# Mutating a minibinder against LptA

A phenylalanine on a strand of LptA, the periplasmic lipopolysaccharide transport protein of *Nitrosophilus*, meets both a helix and a strand of a 63-residue minibinder. All structures and binding outcomes here come from computation rather than experiment.

Target sequence: MSIKKIVTYMFLVSLSLFAADVEITSKAFEADEKKLISIFTGDVDIKKGKDRIKAQKVIVYFDKDRKPIKYEAFKNVKFKIVLDDNKSYEGKAQKIVYLPSKLEYILEKDVFILQKPEMRKIYGEKIVVNRLTGQASVKGDKDKPVKFIFKIEENSTKVDK

Starting binder: MTEKQLFMRKMFAIYAGDGYKNFLALNKKPEFQELLKKYNLRAVVSEDGTKISVFPADSEEAQ

The two are predicted to dock like this:
């Protein structure tokens, strides 16, 4: 088998997975059939549609049918979540969990979100973003209150905590 | 995206699609081993074939 043939083989096999619509690049990966997990390390970049996550480490959990059921991203995570034509959440956290079955991102620890186009800034320790509804549910604790900062251009509501 | 990043992505896509069996078959091919060497990568498969690791050859040697 020539190198061109093996490259063609790899391309054809990867096309059978194109419908999963998730692209992950990293410096290294490890996969474990018994634990049903895959671990990606080193400049990890995840793309699903218009959504993008960048992290130092990502763990993907699978069910027995090889379908992803949970993504966990760790350490200085940056993200962009595109909800509809011109609405998005961008920012950072120390951990992000994505649950495909719920279309839900759970953002944890030192969370910052910029909501566009409103330019709303949201800070917190745990924020849940539902991709289907576009709703961000903010969880605070008694030592780190929730903070909202709005850009005032006509349609914004100012909230200060 | 670099050619190396695309190669890494395709390896995971093959694993994710039909499991370790597709990856094990790929890993036995001499042409695939040439590509691993070209990109300075090492691929390791456990004794029972249920665990695979792909990583930069230089960094793995330190562990």
């Amino acid at each position: 088998m020539s190198i061109k043939k093996i490259v063609t083989y790899m391309f054809l096999v990867s096309l059978s997975l194109f419908a999963a619509d998730v692209e992950i690049t990293s410096k290294a990966f490890e996969a474990d059939e018994k634990k049903l997990i895959s671990i990606f390390t080193g400049d990890v970049d995840i793309k699903k549609g218009k959504d993008r996550i960048k992290a130092q480490k990502v763990i993907v959990y699978f069910d027995k049918d090889r379908k992803p059921i949970k993504y966990e991203a760790f350490k200085n995570v940056k993200f962009k979540i595109v909800l509809d034509d011109n609405k998005s959440y961008e920012g950072k956290a120390q951990k992000i969990v994505y649950l495909p079955s719920k279309l839900e991102y759970i953002l944890e620890k030192d969370v910052f979100i910029l909501q566009k186009p409103e330019m709303r800034k949201i800070y917190g320790e745990k924020i849940v973003v539902n991709r289907l509804t576009g709703q961000a549910s903010v969880k605070g604790d008694k030592d780190k209150p929730v903070k909202f900062i709005f850009k005032i251009e006509e349609n914004s509501t100012k909230v200060d905590k | 995206m670099t050619e190396k990043q695309l190669f890494m992505r395709k390896m995971f896509a093959i694993y994710a699609g039909d499991g370790y069996k597709n990856f094990l078959a790929l890993n036995k091919k001499p042409e695939f081993q040439e590509l691993l060497k070209k990109y300075n990568l090492r691929a390791v498969v456990s004794e029972d074939g249920t665990k695979i690791s792909v990583f930069p050859a230089d960094s793995e040697e330190a562990q």

Binder helix 1 lies against that residue, target F29, and against the target's N-terminal helix, which binder helices 2 and 3 also touch. Binder strand 2 pairs with the backbone of target F29 and A31. Each design is made from the template, meaning the best design so far.

## A13V

Binder A13, in helix 1, rests against target S14. Think of A13V as a neutral mutation for predicted binding, and the template stands. Valine finds no steady partner, so its extra bulk apparently contributes little.

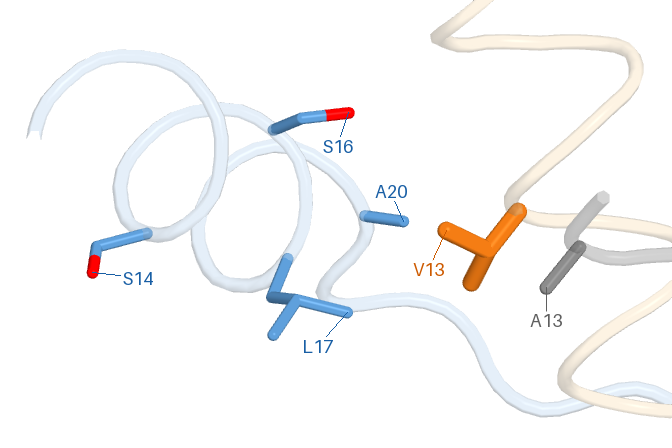
A13V, with the old side chain gray, the new one orange, and target S14, S16, L17 and A20 blue. The close-ups each come from a single predicted structure, whose polar contacts are dashed; a bond that most other predictions lack is treated as absent in the text.

## F12I/I14F

In helix 1, binder F12 contacts target F29, S38, F40 and F62, while binder I14 contacts target M10 and V13. Relative to the template, F12I/I14F greatly improves predicted binding and becomes the new template.

Binder I12 fits against target I24, F29 and F40. Binder F14 covers target Y9, M10 and V13 and makes a backbone hydrogen bond to target S14. A branched side chain may suit the strands and a broad ring the helix, but neither mutation can be credited alone.

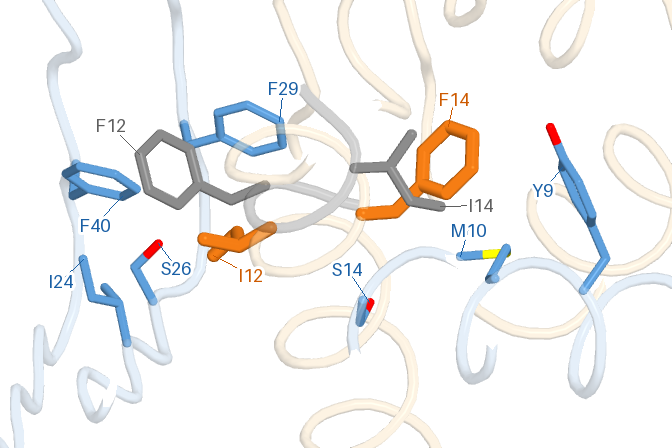
F12I/I14F with target Y9, M10, S14, I24, F29 and F40.

## A16V/Y20K

Binder A16, in helix 1, makes a backbone hydrogen bond to target R66, and binder Y20, in helix 2, lies against target E33 and R66. Applied to the template, A16V/Y20K strongly disfavors predicted binding and is dropped.

Valine has no steady contact, lysine only grazes the tyrosine's partners, and the binder shifts, separating its I12 from target F29. Either mutation could have loosened the hold around target R66.

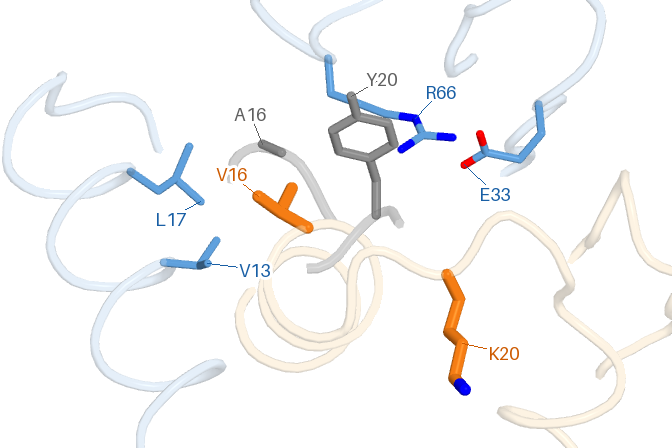
A16V/Y20K with target V13, L17, E33 and R66.

## F55Y

Binder F55, in strand 2, only brushes target K27 and A28. Think of F55Y as a large downgrade to predicted binding, so F55 stays. The variant cannot be placed reliably on the target, and the original light contacts do not explain why an added hydroxyl costs so much.

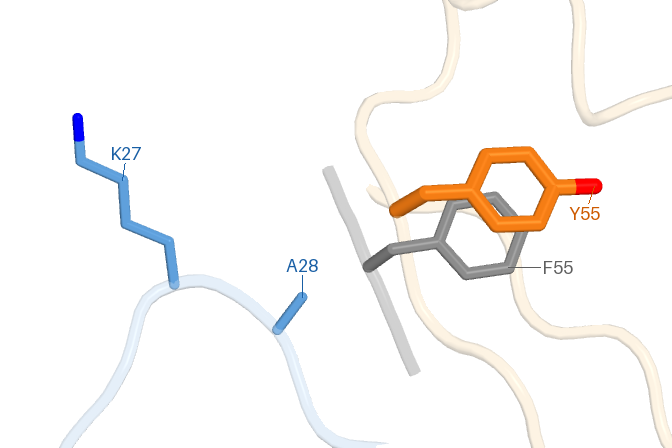
F55Y laid onto the template's pose, with target K27 and A28.

## D18P/F23K

In helix 2, binder D18 lightly touches target V13 and S16, and binder F23 grazes target F29. What D18P/F23K does to predicted binding is reduce it sharply, and neither mutation is kept.

Binder K23 forms a salt bridge with target E33, and the proline skims target R66. However, the binder shifts and its helix 1 loses packing against target Y9, M10 and F29. Proline may distort helix 2, or lysine may replace needed hydrophobic support.

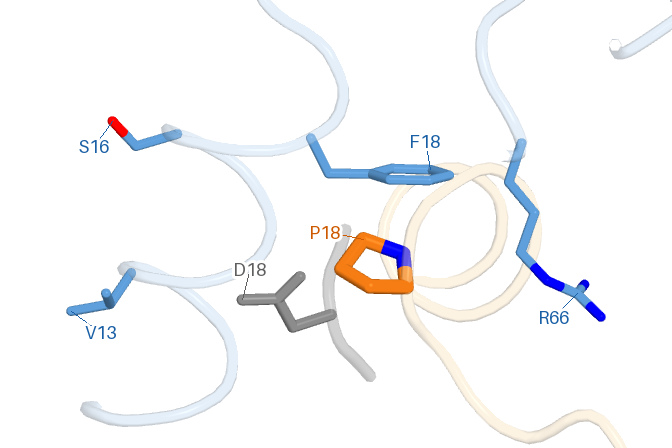
D18P with target V13, S16, F18 and R66.

## Y20F

This mutation removes the hydroxyl from binder Y20, which contacts target E33 and R66. Applied to the template, Y20F disfavors predicted binding, and tyrosine stays.

Phenylalanine keeps target E33 but loses R66, and binder M11 parts from target M10. The hydroxyl plausibly gives the ring the reach or polarity to meet the arginine.

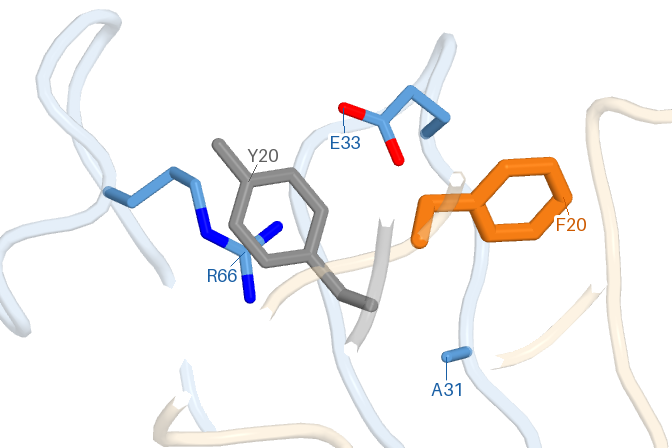
Y20F with target A31, E33 and R66.

## F14L/R42E

Binder F14 spans target Y9, M10 and V13, whereas binder R42, in strand 1, has no lasting target contact. Think of F14L/R42E as a major downgrade to modelled binding, and the template stands.

Leucine reaches only target V13, glutamate finds no partner, and binder A16 and Y20 lose target R66. Reduced coverage of the target helix is a likely cause, although the charge reversal may also contribute.

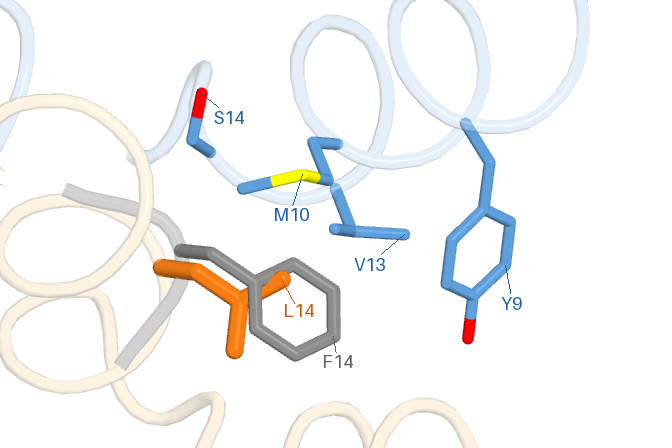
F14L with target Y9, M10, V13 and S14.

## F23L

Binder F23, in marginal contact with target F29, now changes alone to a smaller hydrophobic residue. Relative to the template, F23L greatly reduces predicted binding and is discarded.

No dependable bound arrangement emerges. The ring may support the binder's own fold, since its slight target contact does not account for the loss.

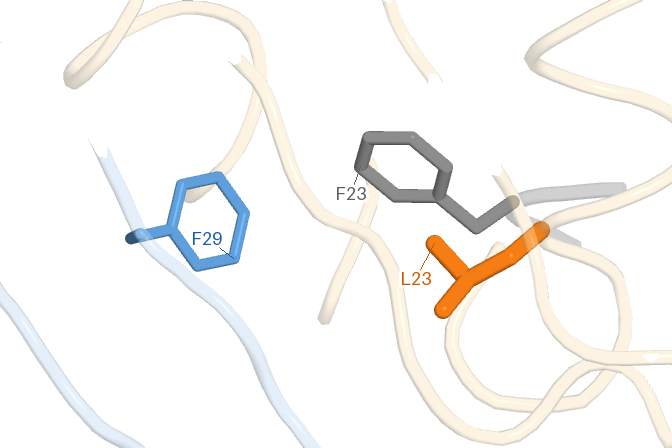
F23L laid onto the template's pose, with target F29.

## Y20N

A short amide replaces the ring of binder Y20, which rests on target E33 and R66. Applied to the template, Y20N strongly disfavors computed binding and is not retained.

Asparagine only grazes target E33. The binder shifts, gaining contacts through its Y15 and F23 but losing others through its M11, I12 and F14. The side chain is probably too short to span the tyrosine's site.

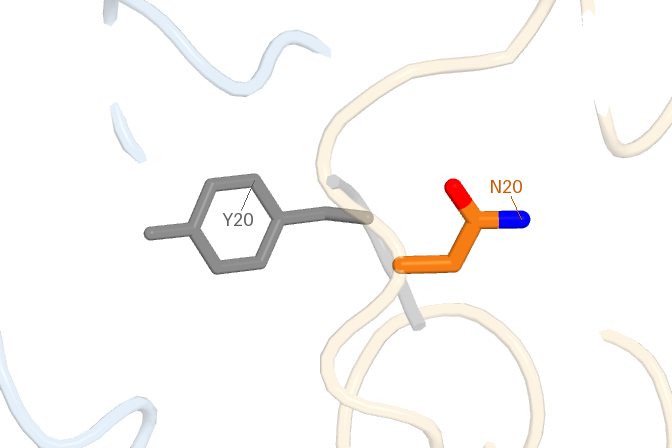
Y20N, with the old binder laid onto the new pose and no target residue close enough to draw.

## K51L

Binder K51, in strand 2, lightly touches target E30, A31 and D32. Think of K51L as a large downgrade to predicted binding, so lysine stays.

Leucine settles against target E30, while binder E31 loses target I6. A positive charge near the acidic target E30 and D32 may be worth more than closer nonpolar contact.

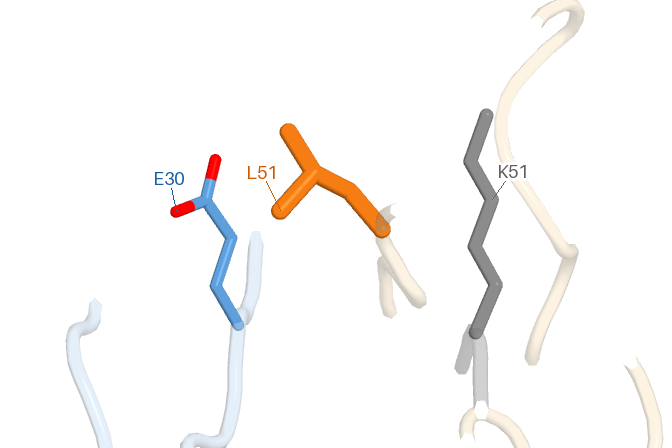
K51L with target E30, the old binder laid onto the new pose.

## Y20W

Binder Y20, lying against target E33 and R66, receives a larger ring system. What Y20W does to predicted binding is essentially nothing, and the template keeps tyrosine.

Tryptophan retains both partners, and binder K29 gains contact with target M1. A large aromatic residue that reaches target R66 seems sufficient, even without the hydroxyl.

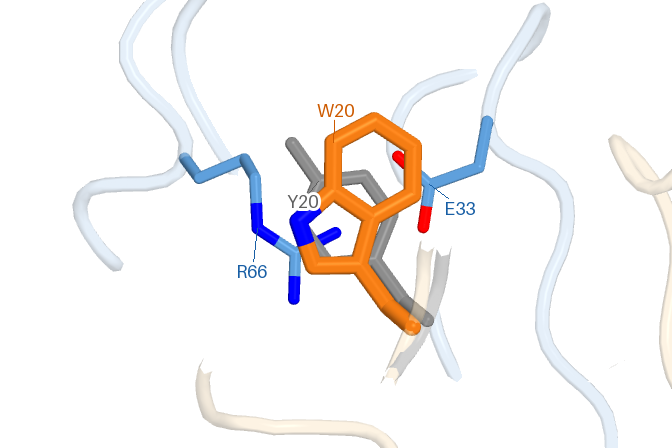
Y20W with target E33 and R66.

## Q5N/E31R

Binder Q5, in helix 1, skims target T25, and binder E31, in helix 3, contacts target M1, S2, I3 and I6. Applied to the template, Q5N/E31R heavily disfavors predicted binding and is dropped.

Asparagine sits against target T25, but arginine holds no steady contact. Binder L35 also loses target I3, and binder A16 its hydrogen bond to target R66. Glutamate may better suit the partial positive charge at the start of the target helix, though the mutations are not tested separately.

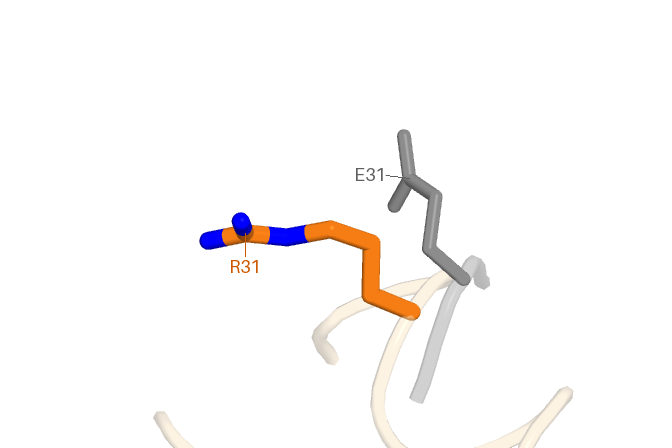
E31R, with the old binder laid onto the new pose and no target residue near enough to draw.

## Q5L/Y20H

Binder Q5 just reaches target T25, while binder Y20 contacts target E33 and R66. Relative to the template, Q5L/Y20H reduces modelled binding by a wide margin, and neither mutation carries forward.

Leucine meets target E23 and T25, but histidine only brushes target E33. The binder shifts, and its I12 leaves target I24 and F29. Losing target R66 fits the other smaller replacements for Y20, although the leucine may share responsibility.

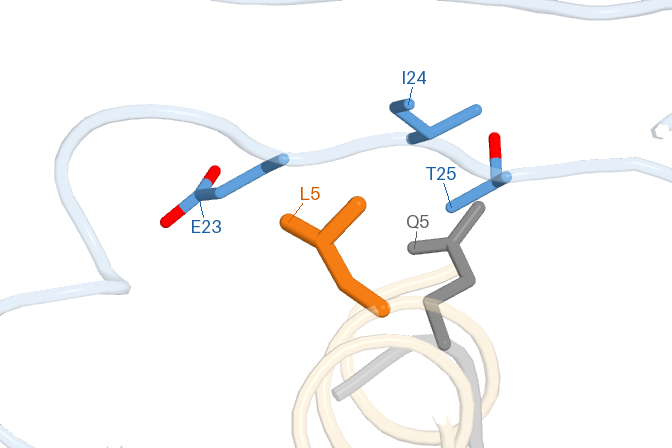
Q5L with target E23, I24 and T25, the old binder laid onto the new pose.

## F14D/I52V

Binder F14 covers target Y9, M10 and V13. Binder I52, in strand 2, contacts target F29 and pairs with the backbone of target A31. Think of F14D/I52V as a severe downgrade to predicted binding, and the template stands.

The variant's position on the target is uncertain. Aspartate would put a charge against a hydrophobic surface, and valine would offer target F29 less to pack against, so either could contribute.

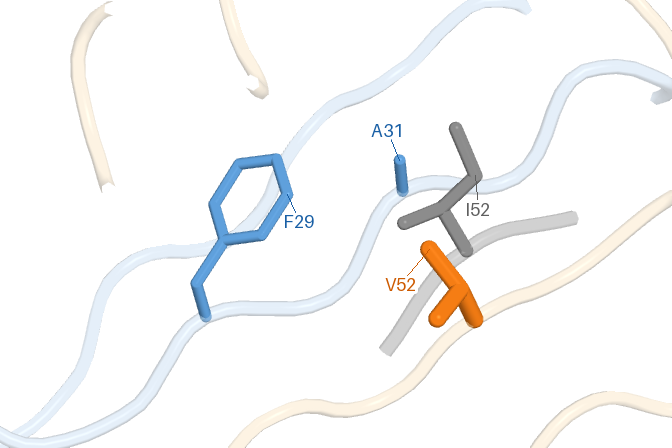
I52V with target F29 and A31.

## K10M

In the template, binder K10 of helix 1 lies against target V7. Applied to the template, K10M strongly favors predicted binding and is carried forward.

The new methionine nestles against target M10 and F11. Elsewhere, binder A13 regains target S14, binder N22 hydrogen-bonds to target Y9, and binder F32 reaches target I6. A flexible, uncharged side chain probably suits this hydrophobic helix because it avoids the cost of pulling a charge away from water.

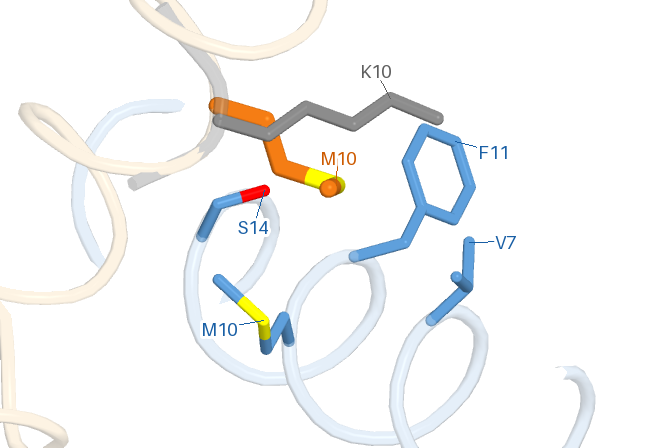
Binder K10M with target V7, M10, F11 and S14.

## L26M

Binder L26, in helix 2, contacts target I6 and M10. What L26M does to predicted binding, relative to the new template, is reduce it greatly, so leucine stays.

Methionine keeps target I6 but trades target M10 for Y9. Binder M10 gains target V7, while binder I52 loses its packing against target A31. Leucine's branched shape may fit here better than a longer, unbranched chain.

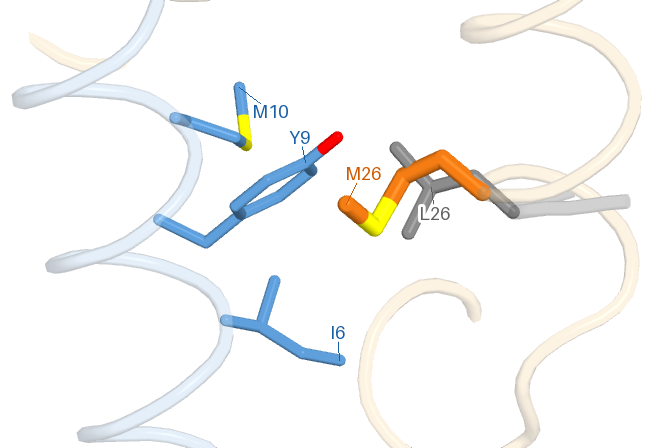
L26M with target I6, Y9 and M10.

## The resulting design and the target's preferences

The best design overall is K10M/F12I/I14F, which is predicted to bind far better than the starting binder and has a confidently modelled interface.

Final binder: MTEKQLFMRMMIAFYAGDGYKNFLALNKKPEFQELLKKYNLRAVVSEDGTKISVFPADSEEAQ

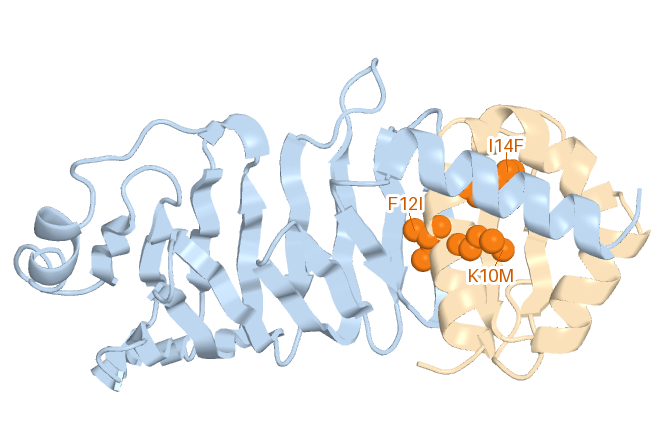
The final complex, with the target pale blue, the binder pale orange and the K10M/F12I/I14F side chains as orange spheres.

The predictions favor hydrophobic coverage of the target's N-terminal helix, with methionine at binder position 10, phenylalanine at 14 and leucine at 26, while binder E31 meets the start of that helix. On the target's strands, they favor a design with branched hydrophobic residues at binder positions 12 and 52, joined by binder Y15 around target F29. Binder T50, I52 and V54 supply backbone pairing.

Near the target's charged residues, the predictions favor tyrosine or tryptophan at binder position 20, reaching target R66, and lysine at 51, near target E30 and D32. Binder R9 and D48 form salt bridges with target E23 and K34, respectively, though neither is varied.

The single mutations argue against smaller residues at binder position 20, leucine at 51, methionine at 26, and treating the lightly contacting binder F23 and F55 as free to change. With less certainty, the paired mutations argue against a smaller or charged residue at 14 and a positive one at 31. New local contacts often accompany weaker predicted binding when established packing is lost elsewhere.